Designing a minibinder against a bacterial thiolase C-terminal domain-containing protein

The target, a bacterial thiolase C-terminal domain-containing protein, has this sequence: MGPVVGPAQMTVDTAAQAYNEAGIGPEDLDLVQVHDAFAIEELEYYELLGLCKPGEAEKCIEEGHFELHGRLPVSTDGGLIARGHPGGPTGLAQIWETSLQLRGEAGKRQVEGARIGLCHMMGGGSVCVIHILQRD

The starting minibinder, our first baseline, has this sequence: MAVYFFQIRRFRNANGDLVFVSFRIVFDEDTGEFTSVVRSDGDDDDDGEVLERYRRIVIRLLRRLFGRR

In silico complex, binder last:
Amino acid sequence: MGPVVGPAQMTVDTAAQAYNEAGIGPEDLDLVQVHDAFAIEELEYYELLGLCKPGEAEKCIEEGHFELHGRLPVSTDGGLIARGHPGGPTGLAQIWETSLQLRGEAGKRQVEGARIGLCHMMGGGSVCVIHILQRD
Amino acid sequence: MAVYFFQIRRFRNANGDLVFVSFRIVFDEDTGEFTSVVRSDGDDDDDGEVLERYRRIVIRLLRRLFGRR
């Protein structure tokens, strides 16, 4: 049995691998869909995914960094709480929203010029899934 | 135009080891052609049927979302 790795470290490791395989960094993202089963956990994931510096998630939120018209919009369709439990239809909903954004078809939710999006979800604390979608 | 899809899935296998599966799919929106690569680091690389099923699902999804009508 390998070392014990919790949800936070799983997120860090999976994100690092996803960025590396896509050849990008978090600074290249245009939008993010984040696992947010509880509001408090969302703050932690912002930092774990590299969307802001460690310890700065609350500041970024207060400044509007992650709002729809901010520097890096997160959960543009209302997030997992609005869609239900992660792992099944929720994962498809994240990809669907990201796809609409990359096609320029998100209407009122549209992030201008969106080319690269990331989706993050956890399954019962034992599975971490990260998608990166990009469109030329 | 092309769509690039990357998925990294990290989970514990039946032996309790933390492993990953990685999908990279490129969809050419103009031709409808896909190129895909799947990698894993698990003890059992004979999960080819499961991985191929996931590949088919993702390709069908991308075709639905980005393909011609």
């Amino acid at each position: 049995m390998g070392p014990v790795v919790g949800p936070a470290q799983m997120t860090v490791d999976t994100a690092a691998q996803a960025y590396n395989e896509a050849g990008i960094g978090p600074e290249d993202l245009d939008l993010v869909q984040v696992h947010d089963a509880f509001a408090i956990e969302e703050l932690e994931y912002y930092e774990l995914l590299g969307l802001c510096k460690p310890g700065e998630a609350e500041k970024c939120i207060e400044e509007g960094h992650f709002e729809l018209h901010g520097r890096l919009p997160v959960s543009t369709d209302g997030g997992l709480i609005a869609r239900g439990h992660p792992g099944g239809p929720t994962g498809l909903a994240q990809i669907w929203e990201t796809s609409l954004q990359l096609r320029g078809e998100a209407g009122k939710r549209q992030v201008e010029g969106a080319r690269i999006g990331l989706c993050h979800m956890m399954g019962g604390g034992s599975v971490c899934v990260i998608h990166i979608l990009q469109r030329d | 135009m092309a769509v690039y899809f990357f998925q990294i899935r990290r989970f514990r296998n039946a032996n309790g080891d933390l492993v990953f599966v990685s999908f990279r799919i490129v969809f050419d929106e103009d031709t409808g052609e896909f190129t895909s690569v799947v990698r894993s680091d698990g003890d059992d690389d004979d999960d080819g049927e499961v991985l191929e099923r996931y590949r088919r699902i993702v390709i069908r999804l991308l075709r639905r979302l980005f393909g011609r009508r």

All structures and outcomes here are computed predictions, and none has been tested by experiment.

The first variant is Val3Leu/Arg12Lys, both in the binder's first strand. Val3 rests against target Arg135, while Arg12 only grazes target Val5 and Ser126. Predicted binding is about level with the baseline, which stays. Leu3 still meets Arg135, and Lys12 brushes Ser126. These conservative replacements seem to do much the same jobs as the originals.

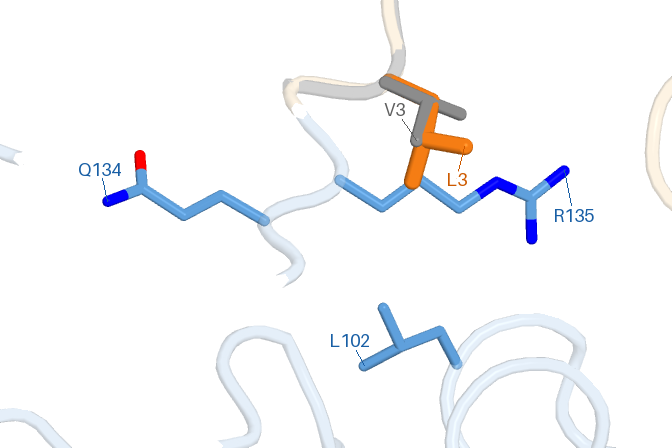
Val3Leu near target Leu102, Gln134 and Arg135, with the old side chain gray, the new one orange and target residues blue. The close-ups each come from a single predicted structure, whose polar contacts are dashed; the text counts only contacts that most of the models share.

Phe5Asn/Phe6Asn changes neighbors in the same strand. Phe5 lies against target Ile95, His131 and Leu133. Phe6 contacts target Glu21, Ala22, Ile132 and Gln134, and pairs its backbone with Ile132. The variant is predicted to underperform the baseline by a wide margin and is dropped. No reliable bound arrangement emerges. Small, polar asparagines probably cannot replace rings that cover nonpolar surface on both faces of the strand, though we cannot apportion the loss.

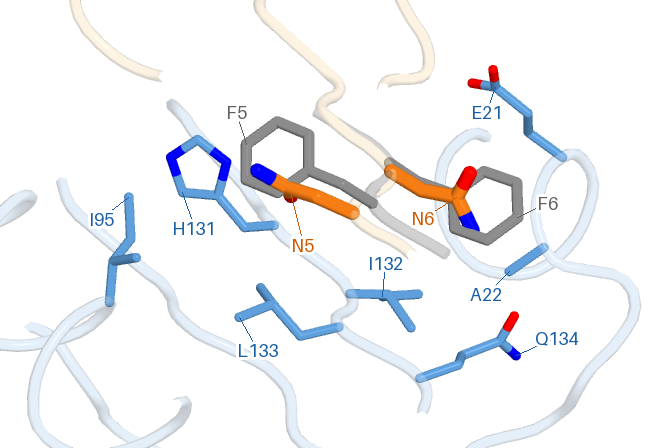
Phe5Asn/Phe6Asn with target Glu21, Ala22, Ile95 and His131 through Gln134.

Glu29Asn/Arg69Met alters two binder loop residues. Glu29 forms a salt bridge with target Arg135, and Arg69 has no consistent partner. This variant is expected to bind more loosely than the baseline and is set aside. Met69 reaches target Arg103, but Asn29 loses touch with the target, and binder Arg68 now sits near the like charge of Arg103. Both the missing bridge and this repulsion could contribute.

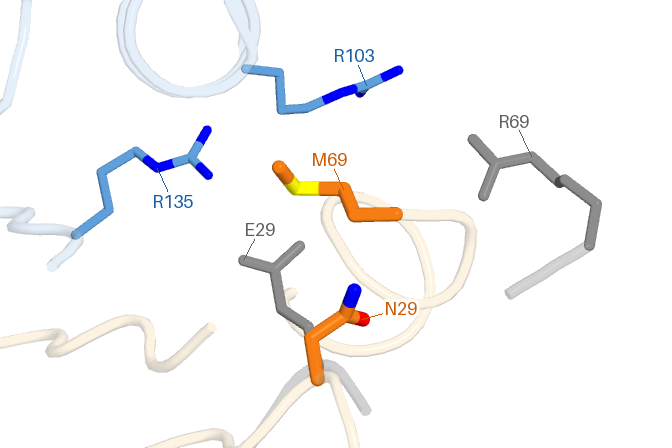
Glu29Asn/Arg69Met near target Arg103 and Arg135, with the old binder overlaid on the new pose.

Tyr4Trp/Arg9Pro returns to the first strand. Binder Tyr4 touches target Gln134 and hydrogen-bonds to it backbone to backbone, while Arg9 lies over target Val127 and Val129. Computed binding is far weaker, so the baseline stays. The complex has no dependable pose. Proline is the likelier culprit, since it lacks a backbone NH and distorts strands, but the tryptophan is not tested separately.

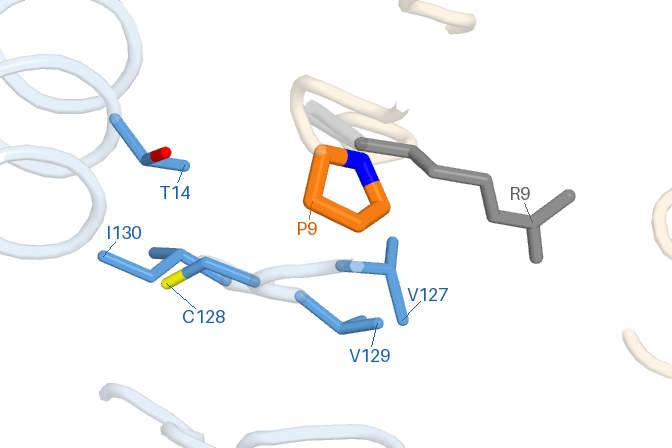
Arg9Pro with target Thr14 and Val127 through Ile130.

Arg10Lys changes a strand residue that touches target Asp13, hydrogen-bonds to target Thr14 and Gln17, and pairs its backbone with target Cys128. Predicted binding is essentially flat, and Arg10 remains. Lysine keeps the Asp13 contact and the bonds to Gln17 and Cys128, and now simply rests on Thr14. Another long, positive side chain apparently serves as well.

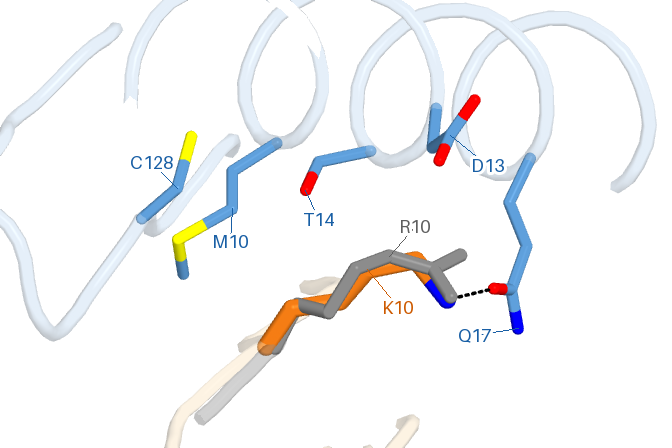
Arg10Lys with target Met10, Asp13, Thr14, Gln17 and Cys128.

Phe6Trp changes the binder ring that contacts target Glu21, Ala22, Ile132 and Gln134. It is predicted to outperform the baseline and is carried forward. Trp6 keeps the packing on Glu21, Ala22 and Ile132 and the backbone pairing with Ile132. It gives up Gln134 but adds a hydrogen bond to the backbone of Glu21. The indole probably helps by combining a broad nonpolar face with an NH donor, which phenylalanine's ring lacks.

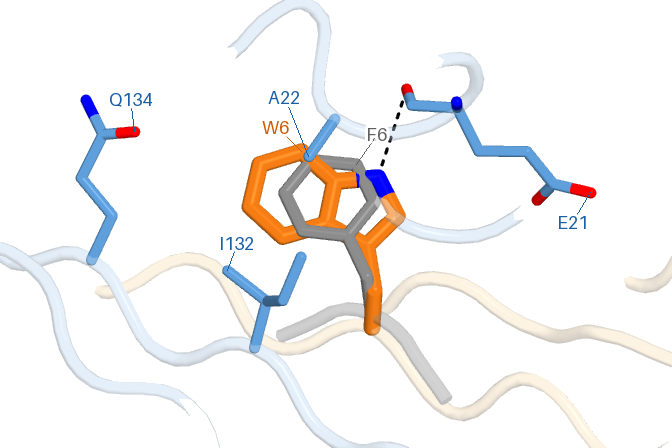
Phe6Trp with target Glu21, Ala22, Ile132 and Gln134.

Next comes Arg10Tyr/Phe66Asn. In the new baseline, binder Arg10 lies on target Met10 and Thr14, and Phe66, at the end of the binder's helix, contacts target Ser99, Leu102, Arg103 and Arg135. Predicted binding is probably indistinguishable from the baseline, which stays. Tyr10 keeps those contacts and hydrogen-bonds to target Asp13. Asn66 only skims Arg103, which gains a salt bridge with binder Glu29. Gains may offset losses, or the ring at 66 may matter less than it appears to.

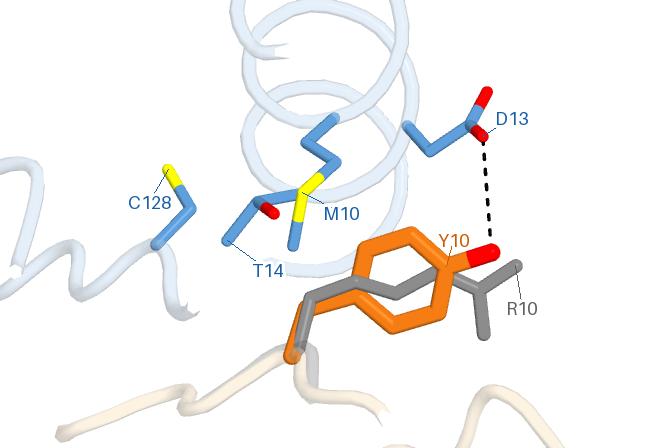
Arg10Tyr with target Met10, Asp13, Thr14 and Cys128.

Arg39Glu/Phe66Val changes that helix ring again, along with Arg39, which forms a salt bridge from the binder's third strand to target Glu21. Computed binding is much weaker, and the variant is discarded. No trustworthy pose is found. Glutamate at 39 would face a like charge, and valine's branched side chain suits helices poorly. Since losing the ring was tolerated in the previous variant, repulsion is a plausible but unproven cause.

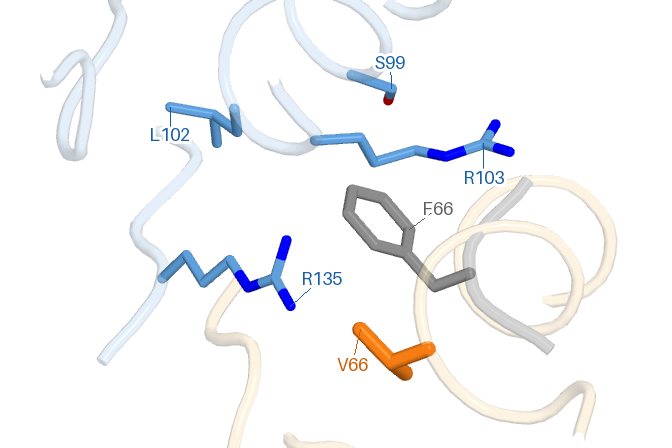
Phe66Val with target Ser99, Leu102, Arg103 and Arg135.

Phe11Ala/Phe66Tyr involves binder Phe11, a strand residue resting on target Val127, and Phe66 in its site beside target Ser99 and Arg103. Modelled binding holds about steady, and neither mutation is kept. Ala11 still reaches Val127, suggesting that a ring is unnecessary there. Tyr66 hydrogen-bonds to Ser99 and retains target Arg103 and Arg135, but loses Leu102. An added hydrogen bond does not guarantee a gain.

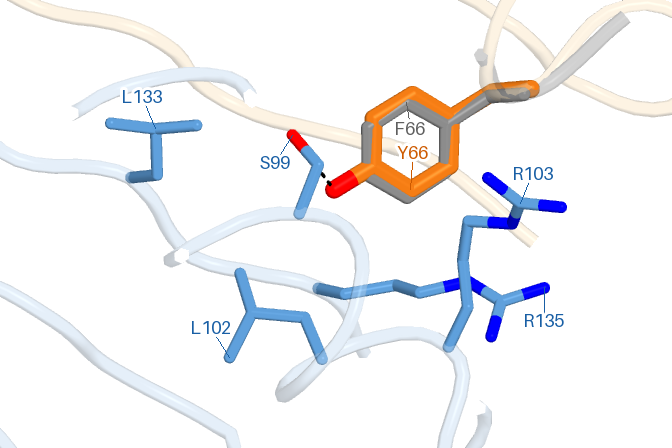
Phe66Tyr with target Ser99, Leu102, Arg103, Leu133 and Arg135.

Arg12Tyr replaces a binder strand residue that now hydrogen-bonds to the backbone of target Pro3. In the prediction it roughly matches the baseline, so Arg12 stays. Tyr12 bonds to the backbone of target Val5 instead, while binder Arg10 shifts toward target Asp13 and Gln17. One bond to this target loop seems about as useful as another.

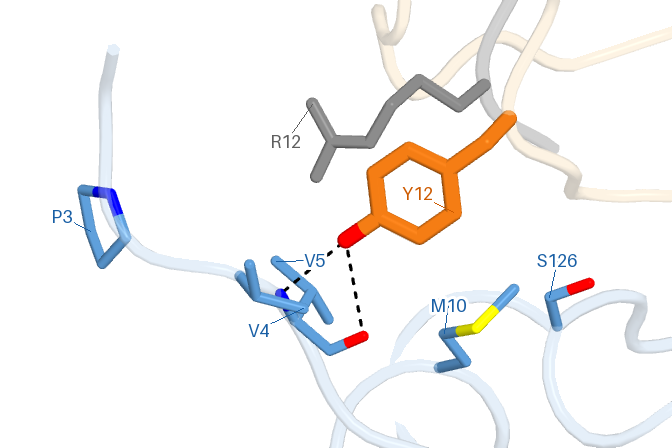
Arg12Tyr with target Pro3, Val4, Val5, Met10 and Ser126.

Val3Ala changes the strand residue lying against target Arg135. It is expected to bind more loosely than the baseline and is not retained. Ala3 makes only glancing contact with target Gln134 and Arg135, and binder Phe66 loses target Leu102. Given that leucine was tolerated, this position probably needs enough nonpolar bulk to reach the aliphatic stem of Arg135.

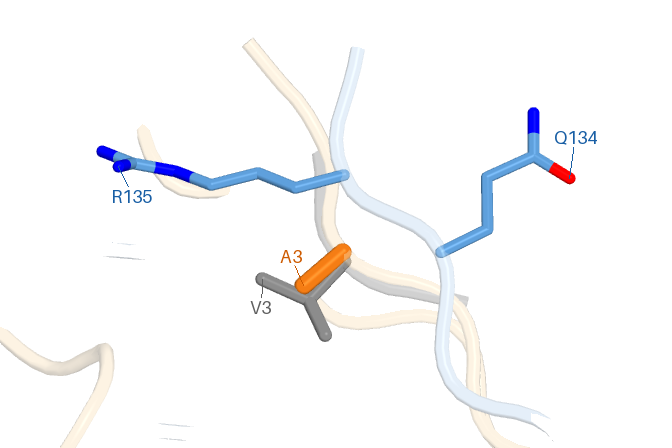
Val3Ala with target Gln134 and Arg135.

Arg39Asn/Arg68Glu changes the binder's salt-bridge partner for target Glu21 and a tail residue with no lasting target contact. Computed binding is about unaltered, and the baseline stands. Asn39 scarcely reaches Glu21, and Glu68 finds no partner. The bridge thus looks dispensable. If position 39 contributed to the earlier collapse, the added negative charge probably mattered more than the lost arginine.

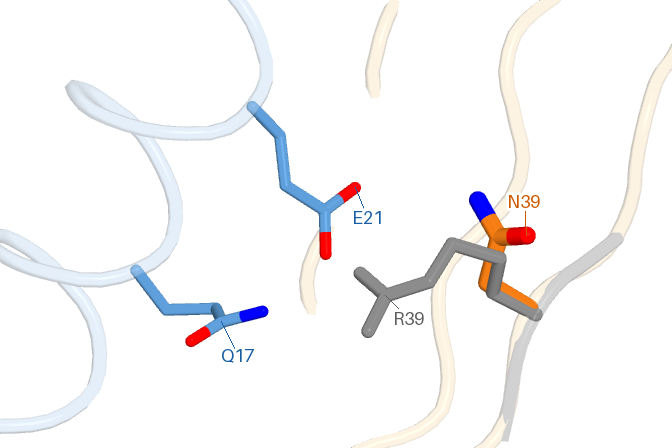
Arg39Asn with target Gln17 and Glu21.

Tyr54Leu/Leu65Phe lies in the binder's helix. Tyr54 has no regular target contact in this baseline. Leu65 sits on target Trp96 and Ser99, and its backbone hydrogen-bonds to target Arg103. Predicted binding is about level, so both mutations are left behind. Leu54 stays clear of the target. Phe65 adds packing on target Leu100 and Arg103, and binder Arg64 reaches Trp96, but binder Leu61 loses target Ile95 and the Arg39 bridge disappears. The rigid ring may win contacts at its neighbors' expense.

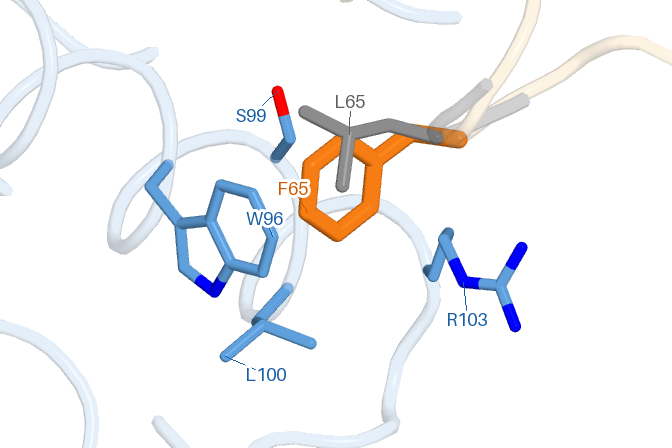
Leu65Phe with target Trp96, Ser99, Leu100 and Arg103.

Ala2Tyr/Ile8Val changes the first strand. Binder Ala2 pairs its backbone with target Asp136. Ile8 pairs with target Ile130 and rests on target Thr14, Gln17 and Ala18. The variant is predicted to perform about like the baseline and is not adopted. Both new residues preserve these contacts. Backbone bonding at 2 probably depends little on the side chain, and valine remains a nonpolar residue well suited to a strand.

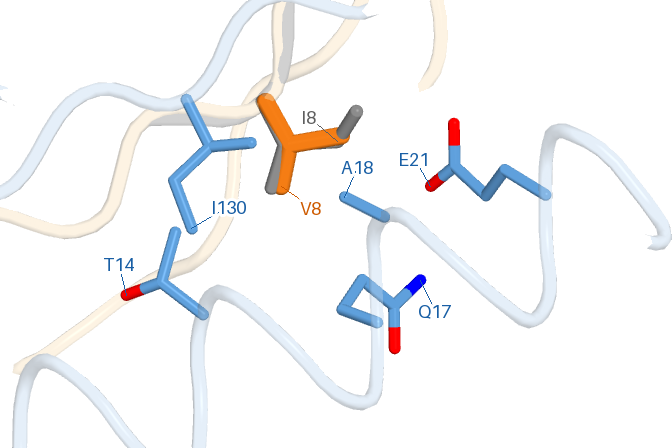
Ile8Val with target Thr14, Gln17, Ala18, Glu21 and Ile130.

Arg64Glu/Leu65Met changes adjacent helix residues. Binder Arg64 has no steady partner, and Leu65 lies on target Trp96 and Ser99. The variant is expected to bind more tightly and becomes the baseline. Glu64 settles against Trp96. Met65 keeps leucine's contacts and adds packing on target Leu100 and Arg103. Phenylalanine reached the same residues without a net gain, so methionine's flexibility may matter, as may removing a positive charge near Arg103. Neither mutation can take sole credit.

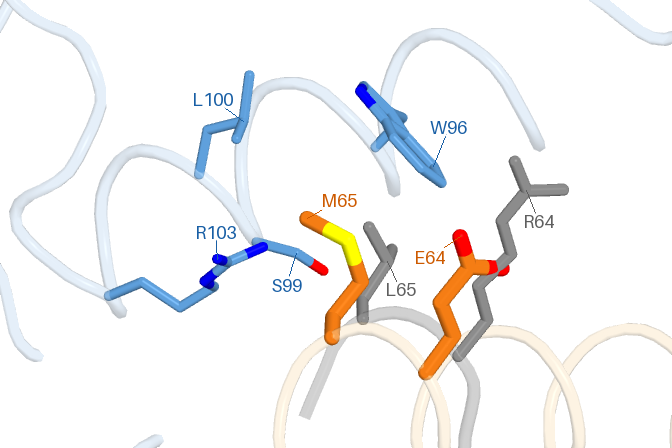
Arg64Glu/Leu65Met with target Trp96, Ser99, Leu100 and Arg103.

Glu29Asp changes the binder loop residue that lies against target Arg135 and forms a salt bridge with it. Computed binding is weaker, so Glu29 stays. Asp29 has the same charge but no persistent target contact. Being one methylene shorter, it probably cannot span the gap. Together with the asparagine variant, this suggests that reach matters here and that charge alone is insufficient.

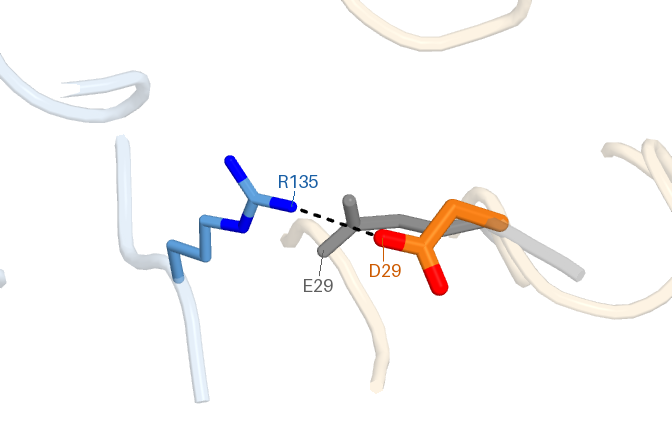
Glu29Asp with target Arg135.

Glu64Asn replaces the helix residue now resting on target Trp96. Predicted binding is roughly flat, and Glu64 is retained. Asn64 only brushes Trp96, so neither that packing nor the negative charge seems essential. The earlier gain may therefore come from Met65, from removing Arg64, or from both.

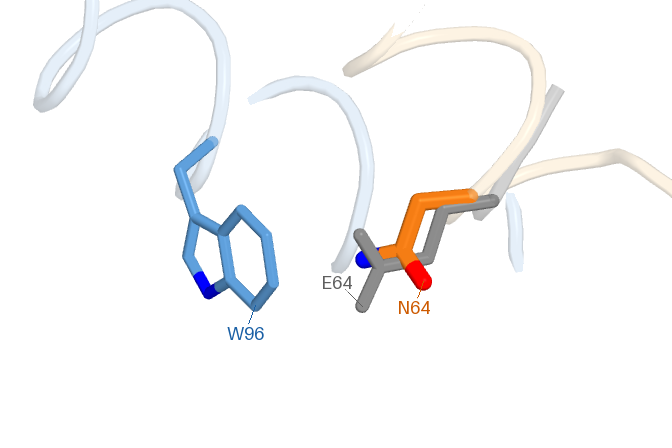
Glu64Asn with target Trp96.

Arg10Tyr now appears alone. In this baseline, binder Arg10 touches target Met10, forms a salt bridge with target Asp13 and pairs with the backbone of target Cys128. The variant is predicted to about match the baseline, which stays. Tyr10 keeps Met10 and the backbone pairing, adds target Thr14, and hydrogen-bonds to Asp13, while binder Leu18 loses Met10. As in the earlier pairing, tyrosine seems a fair exchange for arginine.

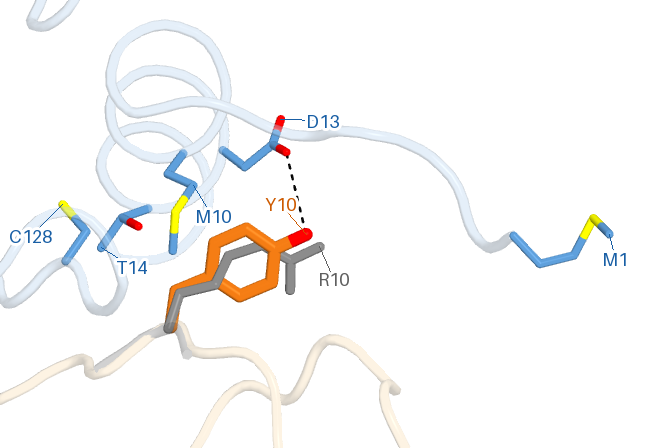
Arg10Tyr with target Met1, Met10, Asp13, Thr14 and Cys128.

The best design overall carries Phe6Trp/Arg64Glu/Leu65Met. It has a confidently modelled interface and is predicted to bind better than the start. Its sequence is: MAVYFWQIRRFRNANGDLVFVSFRIVFDEDTGEFTSVVRSDGDDDDDGEVLERYRRIVIRLLREMFGRR

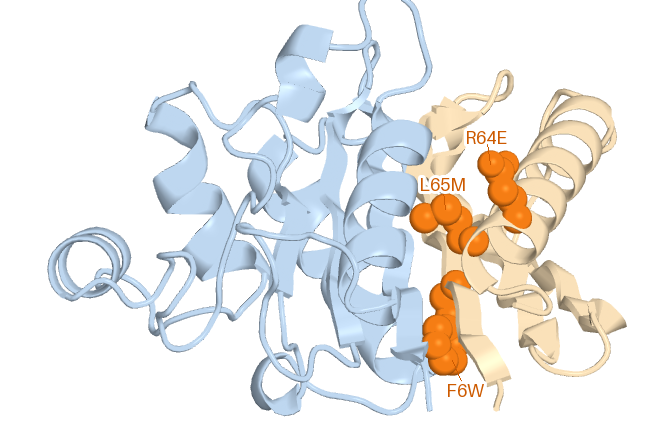
The final complex, with the target pale blue, the binder pale orange and the side chains that differ from the start as orange spheres.

The predictions favor a binder whose first strand pairs with the target's strand, through backbone bonds from binder positions 2, 4, 6, 8 and 10 to target Asp136, Gln134, Ile132, Ile130 and Cys128. Along it, they favor valine or leucine at 3, a retained phenylalanine at 5, tryptophan at 6 to bond with the backbone of target Glu21, and isoleucine or valine at 8. Position 10 accepts arginine, lysine or tyrosine, all large and able to hydrogen-bond, while the side chains at 2, 11 and 12 appear forgiving.

Beyond the strand, the predictions favor glutamate at binder position 29, long enough to reach target Arg135. They also favor methionine at 65, against target Trp96, Ser99, Leu100 and Arg103, accompanied by glutamate or asparagine at 64. They disfavor alanine at 3 and shorter side chains at 29. On the evidence of paired mutations only, they also argue against asparagines at 5 and 6, proline within the pairing strand, and a negative charge at 39 facing target Glu21 combined with valine at 66.